# Reading a minibinder's interface with KdsC

Our starting design is a 67-residue minibinder that lays its first strand alongside a strand of the target, with a helix and nearby loops adding side-chain contacts. The target is KdsC, the 3-deoxy-D-manno-octulosonate 8-phosphate phosphatase of Gammaproteobacteria. All the structures and binding effects we discuss are computed, not measured.

Here is the target: MGNIDSQIIKKANAVDLLIFDVDGVLTDGGIYISENGEESKRFFAQDGHGIKILQSINVEIAILSGRYSKSVEVRGKELGIKFIIQNSKDKYSDFKKNFMDKYKPENVCFVGDDIVDINLMKDAGLSITVPGANYNDVRKHADWITPRLGGFGAARDVCDLIYYAKKKNGPE

And here is the starting binder: MKTFDEMEEDLEEEGLYLEEFEISVRGGKIYLTAFARDEDGYLSVFLYEVDDAKIVSDPELIYKEAR

The predicted pose of the binder on its target:
Amino acid sequence: MGNIDSQIIKKANAVDLLIFDVDGVLTDGGIYISENGEESKRFFAQDGHGIKILQSINVEIAILSGRYSKSVEVRGKELGIKFIIQNSKDKYSDFKKNFMDKYKPENVCFVGDDIVDINLMKDAGLSITVPGANYNDVRKHADWITPRLGGFGAARDVCDLIYYAKKKNGPE
Amino acid sequence: MKTFDEMEEDLEEEGLYLEEFEISVRGGKIYLTAFARDEDGYLSVFLYEVDDAKIVSDPELIYKEAR
């Protein structure tokens, strides 16, 4: 955290709502299907620990995914995430519908990794992507790129950034 | 019934640290496969049954790395 731009720390300090994409962020983005067509998803334990730490200091956590997976529903529920939005056809529209009556964009952090995420990334007060994001346009609209890959600690890196920023001085 | 946190605590009481896990649907049931390592880095893998986002079975050891 010591080499992070002070502007990024300021944006992270302001976060009241943290929204995660799932595939390629909370997971490695892999498709795991058994020979019988049964689906699975793999999660990183430290990501959950980071989420719980942020919840304990009143940062709301949300999931916003263009796909549906029962595994994501289970993971989100067990973490106590109240806003699990799956099958999103337009992530920016669903963000506006579900969150903008309670949260100003400057108090929102969004973590995404693909072209469909760009419109929401443009409006969020803190926009973050992961090293696995392959499109320059996604990276261009990110304020910060996590040190670790999706599914291997990227979400924990985001949680640690926000926690550090809030611990240092409280809200600005 | 146990939360995932309580399952993780049980593993820690045995000197095992949860690293990653897989949530899968098989035959209409939900399973959790836990990948946990001891302090020396040796892997143990456990299978649990999940219902309503809770652990509802005892751990089933399905793999333990030899020392």
């Amino acid at each position: 955290m010591g080499n992070i731009d002070s502007q990024i720390i300021k944006k992270a300090n302001a976060v009241d709502l943290l929204i995660f994409d799932v595939d390629g962020v909370l997971t490695d983005g892999g498709i795991y299907i058994s020979e019988n067509g049964e689906e699975s998803k793999r999660f990183f334990a430290q990501d959950g620990h980071g989420i719980k730490i942020l919840q304990s200091i009143n940062v709301e956590i949300a999931i916003l995914s263009g796909r549906y997976s029962k595994s994501v529903e289970v993971r989100g529920k067990e973490l106590g995430i109240k806003f699990i939005i799956q099958n999103s056809k337009d992530k920016y529209s669903d963000f506006k519908k579900n969150f903008m009556d309670k949260y100003k964009p400057e108090n929102v952090c969004f973590v995404g990794d693909d072209i469909v995420d760009i419109n929401l990334m443009k409006d969020a007060g803190l926009s973050i992507t992961v090293p696995g994001a392959n499109y320059n346009d996604v990276r261009k609209h990110a304020d910060w790129i996590t040190p670790r890959l999706g599914g291997f600690g990227a979400a924990r890196d985001v949680c640690d950034l926000i926690y550090y920023a809030k611990k240092k001085n409280g809200p600005e | 019934m146990k939360t995932f946190d309580e399952m993780e605590e049980d593993l820690e009481e045995e000197g095992l640290y949860l690293e990653e896990f897989e949530i899968s649907v098989r035959g209409g049931k939900i399973y959790l496969t836990a990948f946990a390592r001891d302090e020396d880095g040796y892997l143990s893998v456990f299978l649990y049954e999940v219902d309503d986002a809770k652990i509802v079975s005892d751990p089933e050891l399905i793999y333990k790395e030899a020392r």

I will always flag the target's residues, so any others belong to the binder. Along the first strand, E19, F21, I23 and V25 make backbone hydrogen bonds to target A45, F43, K41 and E39, respectively. From the helix, F4, D5 and E8 reach target E78, K52 and H49, while D52 and A53, in a loop, meet target K77. Each trial is compared with the working design, meaning the best so far.

## The helix and the middle of the first strand

We begin with F to L at position 4, in the helix, and V to F at position 50, in the third strand. Carrying these swaps, the binder is predicted to be far weaker than the working design. F4 had rested against target E78, and V50 only grazed target V74. The variant has no reliable pose, so we cannot tell which swap matters.

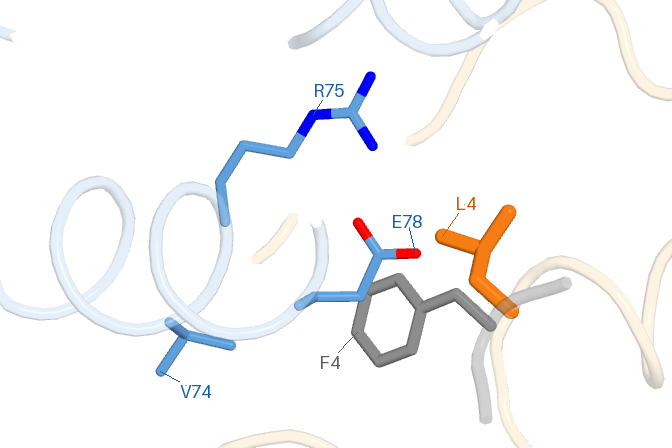
F to L at position 4 near target V74, R75 and E78, with the old side chain gray, the new one orange and target residues blue. Each close-up shows one of several predicted models, with close polar atoms joined by dashes; a bond that most other predictions lack is treated as absent in the text.

Next, take F to L at position 4 with two first-strand swaps, F to L at position 21 and E to R at position 22. These seem to hurt predicted binding badly. F21 had lain against target F43 and R75, and E22 only brushed the target's strand. Losing aromatic surface or putting a positive charge near target R42 could be costly, but the variant cannot be placed with confidence.

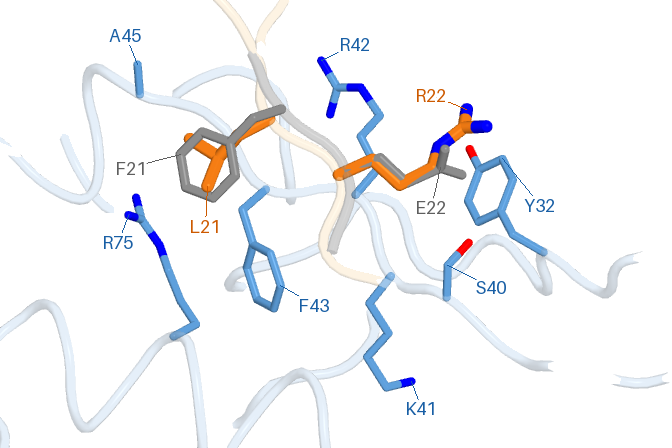
F to L at position 21 and E to R at position 22, near target R42, F43 and R75.

Now we combine E to Y at position 8, E to A at position 22 and I to A at position 23. This variant's computed affinity sinks far below the working design's. E8 had hydrogen-bonded to target H49, and I23 had nestled among target F43, S71, V74 and R75. Alanine plausibly leaves that space underfilled, though again we have no dependable pose.

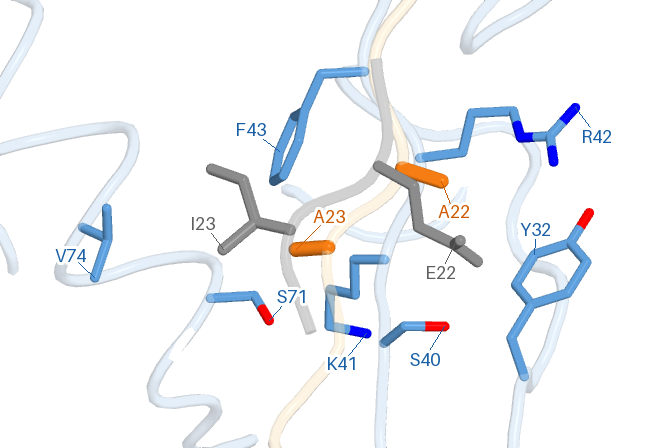
I to A at position 23 and E to A at position 22, overlaid on the earlier design's pose beside target R42, F43, S71 and V74.

## Along the paired strands

Consider E to S at position 20, in the first strand, with E to K at position 60, in the fourth. Carrying both, the binder is predicted to be far stronger, and it becomes our working design. E20 had a salt bridge to target R42; S20 stays against that arginine and hydrogen-bonds to it. Position 60 has no lasting target contact before or after. These contacts hardly explain so large a gain, and neither swap can claim it alone.

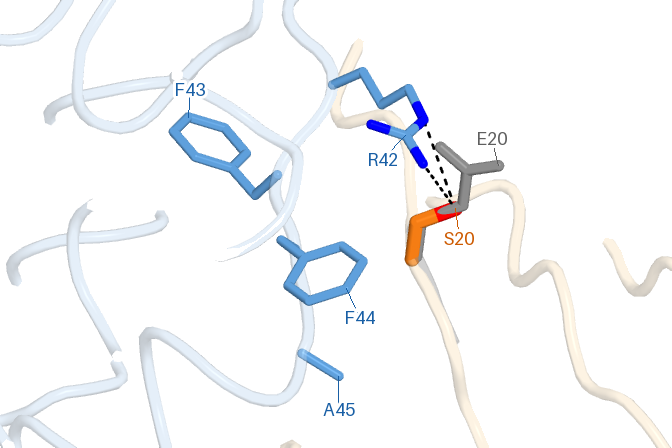
E to S at position 20, beside target R42, F43, F44 and A45.

A quick look at V to N at position 25 and D to E at position 52: the pair seems neutral for predicted binding, and we do not keep it. V25 had leaned on target K70, whereas N25 shows only a backbone bond to target E39. E52 loses the salt bridge to target K77, which suggests that this bridge is dispensable here.

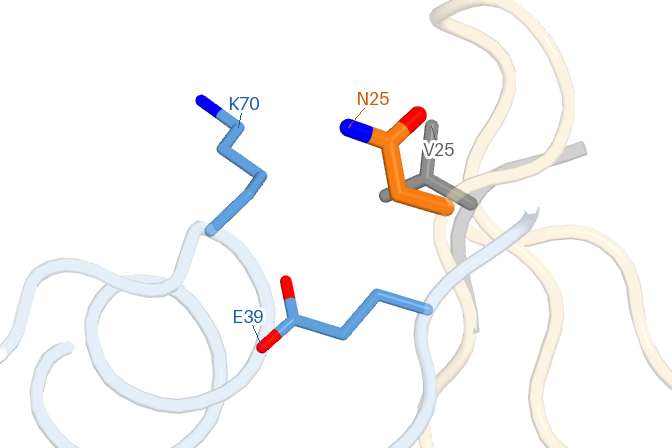
V to N at position 25, beside target E39 and K70.

With E to D at position 19 and F to K at position 21, modelled affinity falls far below the working design's. Both positions keep their backbone bonds. But K21 gives up the ring's contact with target F43 and brings a positive charge close to target R75. Its new salt bridge to target E78 is apparently poor compensation.

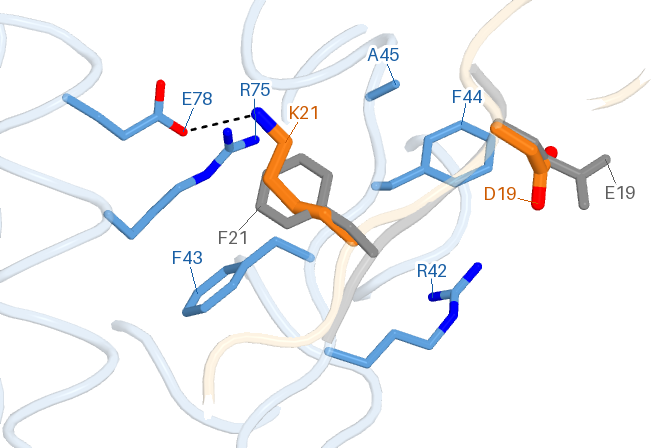
F to K at position 21 and E to D at position 19, near target F43, A45, R75 and E78.

## The helix and the start of the first strand

Our next swaps are F to W at position 4, L to I at position 18 and A to K at position 53. Carrying them, the binder is expected to be far weaker than the working design. W4 reaches target V74 as well as E78, but I18 largely withdraws from target A45, and K53 scarcely meets target K77. D5 also ends up near the like charge of target E78. The larger ring may be unsettling its surroundings, though the swaps cannot be separated.

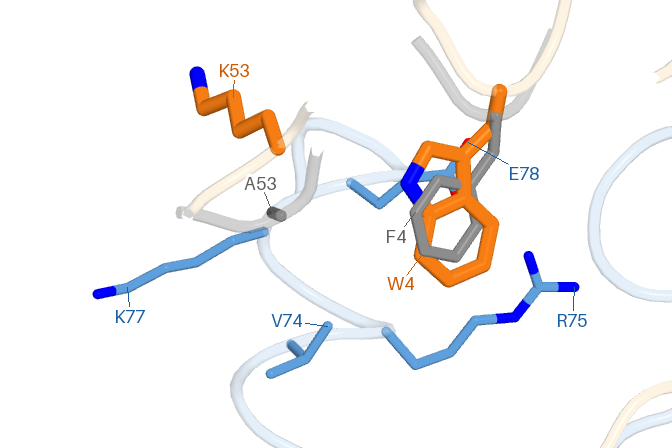
F to W at position 4 and A to K at position 53, near target V74, K77 and E78.

What about F to S at position 4, L to F at position 18 and S to W at position 24? They seem to hurt predicted binding severely. S4 trades nonpolar contact for hydrogen bonds to target R75 and E78, while F18 and W24 still touch target A45 and S40, respectively. The salt bridges to target K52 and K77 disappear. Hydrogen bonds must compete with water, so they may be a poor substitute for the ring.

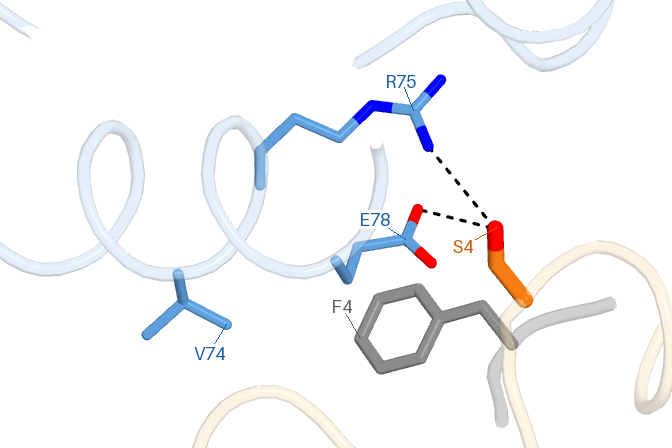
F to S at position 4, beside target V74, R75 and E78.

## The central strand and its flanking contacts

Now take E to N at position 14, in the helix, E to M at position 22, and I to L at position 55, in a loop. This variant's predicted affinity rises above the working design's, and all three swaps go forward. Positions 14 and 55 have no persistent target contact in either form. E22 had rested on target R42, and M22 reaches target Y32 too, plausibly because a flexible, nonpolar chain suits an aromatic neighbor. Nearby, S20 gains contact with target F44 but loses its hydrogen bond to target R42, and S24 gains one to target S40.

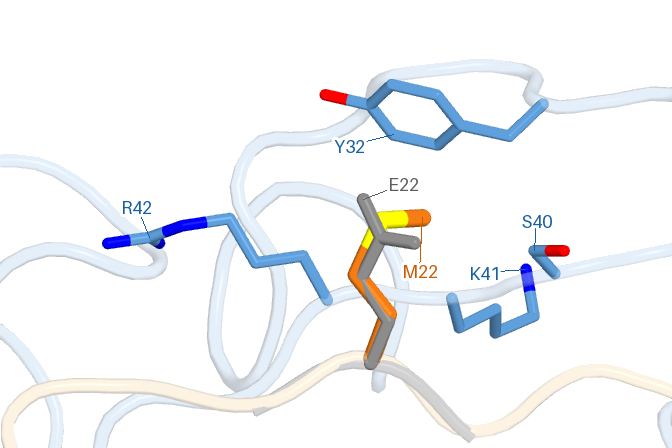
E to M at position 22, near target Y32, S40, K41 and R42.

Carrying E to S at position 8 and A to K at position 53, the binder is predicted to be far weaker than this new working design. S8 loses touch with target H49, probably because it is too short, and V25 loses its backbone bond to target E39. K53 still lies against target K77 and E78, though a lysine beside another lysine may bring its own cost.

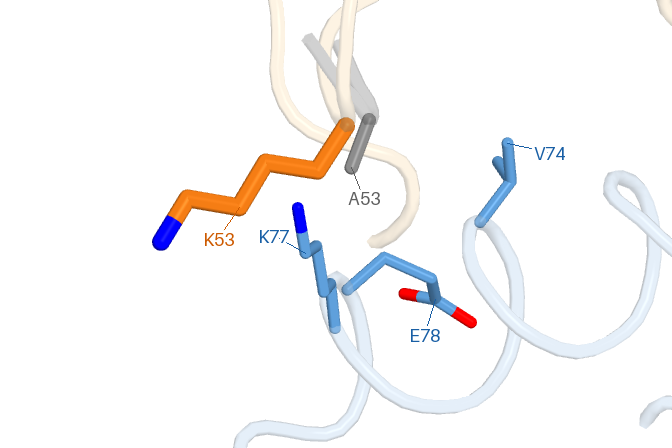
A to K at position 53, beside target V74, K77 and E78.

On to M to P at position 22 and I to R at position 23, which seem to damage computed binding greatly. No trustworthy pose emerges, so we can only reason from chemistry. Proline tends to distort strands, and arginine brings bulk and charge to the space I23 filled beside target F43, V74 and R75.

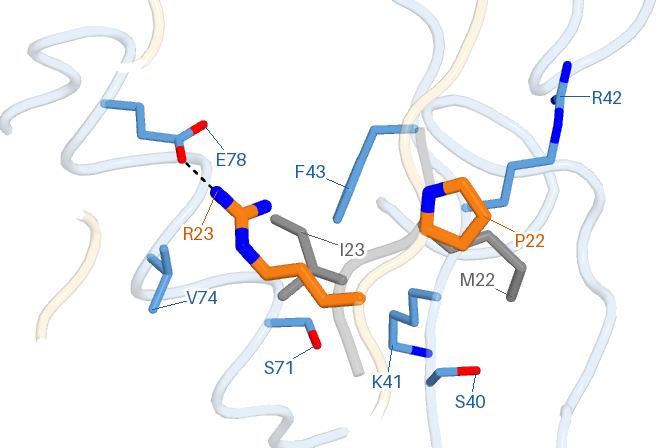
I to R at position 23 and M to P at position 22, near target R42, F43, S71 and V74.

With V to D at position 25, D to A at position 52 and A to P at position 53, predicted affinity drops below the working design's. D25 and P53 keep their predecessors' contacts, while A52 exchanges the salt bridge to target K77 for contact with target V74. The cost may be indirect, since G27 loses its backbone bond to target E38 and I30 parts from target V74.

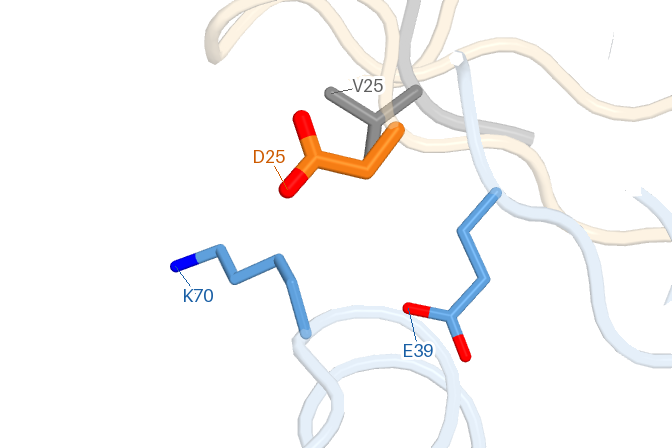
V to D at position 25, beside target E39 and K70.

## Around target F43 and A45

Here we pair F to V at position 21 with V to A at position 50. Carrying these, the binder is expected to be weaker than the working design. V21 keeps the backbone bond but no longer covers target F43 and R75, and A50 loses a faint contact with target V74. S20 also comes away from target F44, and M22 from target R42, so the ring may help seat its neighbors.

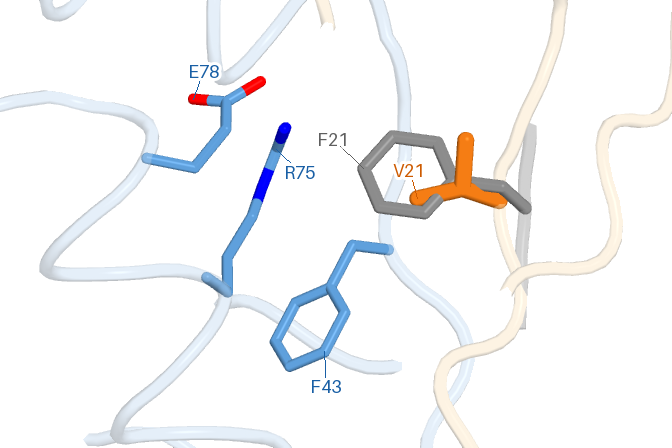
F to V at position 21, near target F43, R75 and E78.

A quick pass on F to K at position 21 with A to G at position 53: predicted binding suffers heavily. K21 again bridges to target E78 while sitting near the positive target R75, and G53 lets go of target K77 and E78. S20 and M22 lose the same contacts as with valine. That fits a need for the ring, although position 21 is never changed alone.

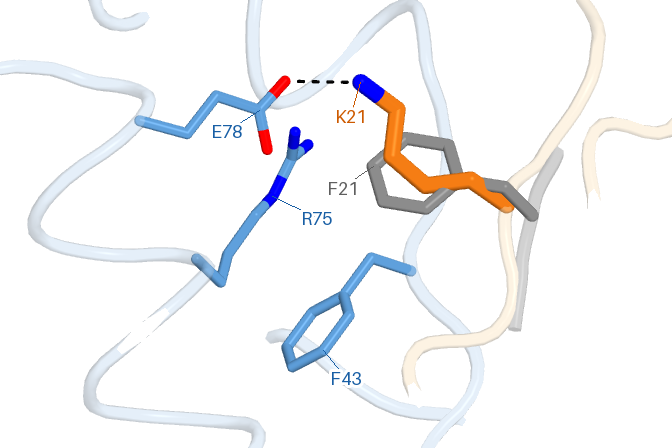
F to K at position 21, near target F43, R75 and E78.

Next come D to Y at position 5, E to I at position 19 and V to A at position 50. The variant's modelled affinity sinks below the working design's. I19 keeps the backbone bond to target A45, but Y5 and A50 make no sustained target contact. Losing the salt bridge from D5 to target K52 is one plausible cause, alongside contacts lost at V25 and I30.

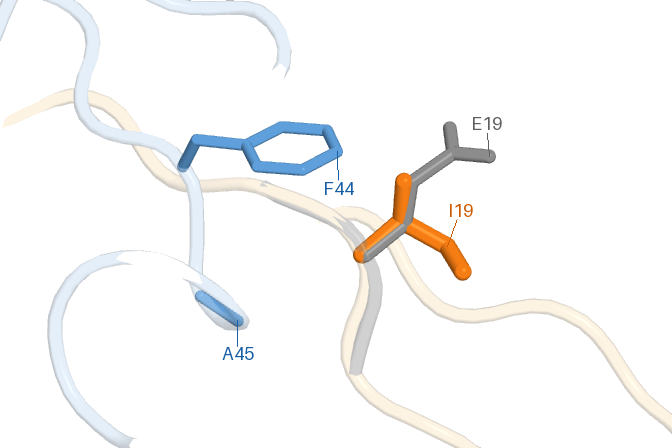
E to I at position 19, beside target F44 and A45.

## The binder's second and third strands

Carrying I to V at position 30, in the second strand, and S to T at position 44, in the third, the binder is predicted to be about as strong as the working design, which we retain. The shorter V30 holds target K70 but loses target V74, apparently at little cost. Neither residue at position 44 steadily engages the target.

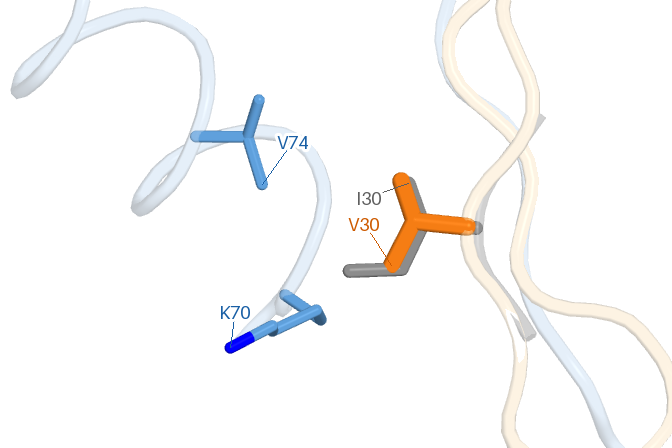
I to V at position 30, beside target K70 and V74.

## The whole interface

The best design overall carries E to N at position 14, E to S at position 20, E to M at position 22, I to L at position 55 and E to K at position 60. It is predicted to bind far better than the start, and its interface is modelled with confidence.

Here is its sequence: MKTFDEMEEDLEENGLYLESFMISVRGGKIYLTAFARDEDGYLSVFLYEVDDAKLVSDPKLIYKEAR

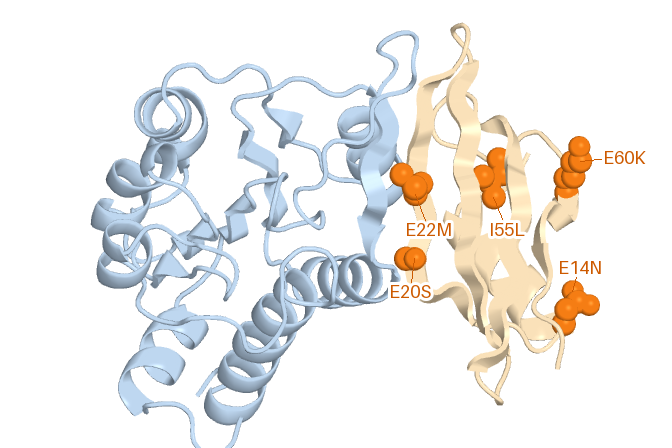
The final complex, with the target pale blue, the binder pale orange and side chains that differ from the start as orange spheres.

So what does this target want? Since the swaps always come in groups, our lessons are inferences. The predictions favor an intact binder strand paired with target E39 through A45, with phenylalanine at position 21 and isoleucine at position 23 against target F43 and the adjacent helix. On the strand's other face, they favor a small serine at position 20 and a nonpolar methionine at position 22 over glutamates.

Around that core, they favor phenylalanine at position 4, leucine at position 18, a small alanine at position 53, and acidic side chains at positions 5 and 8 for target K52 and H49. Positions 25, 30 and 52 appear to tolerate modest changes. What the predictions advise against is proline in the paired strand, smaller or positively charged side chains at positions 21 and 23, and giving up an aromatic contact simply to gain a polar one.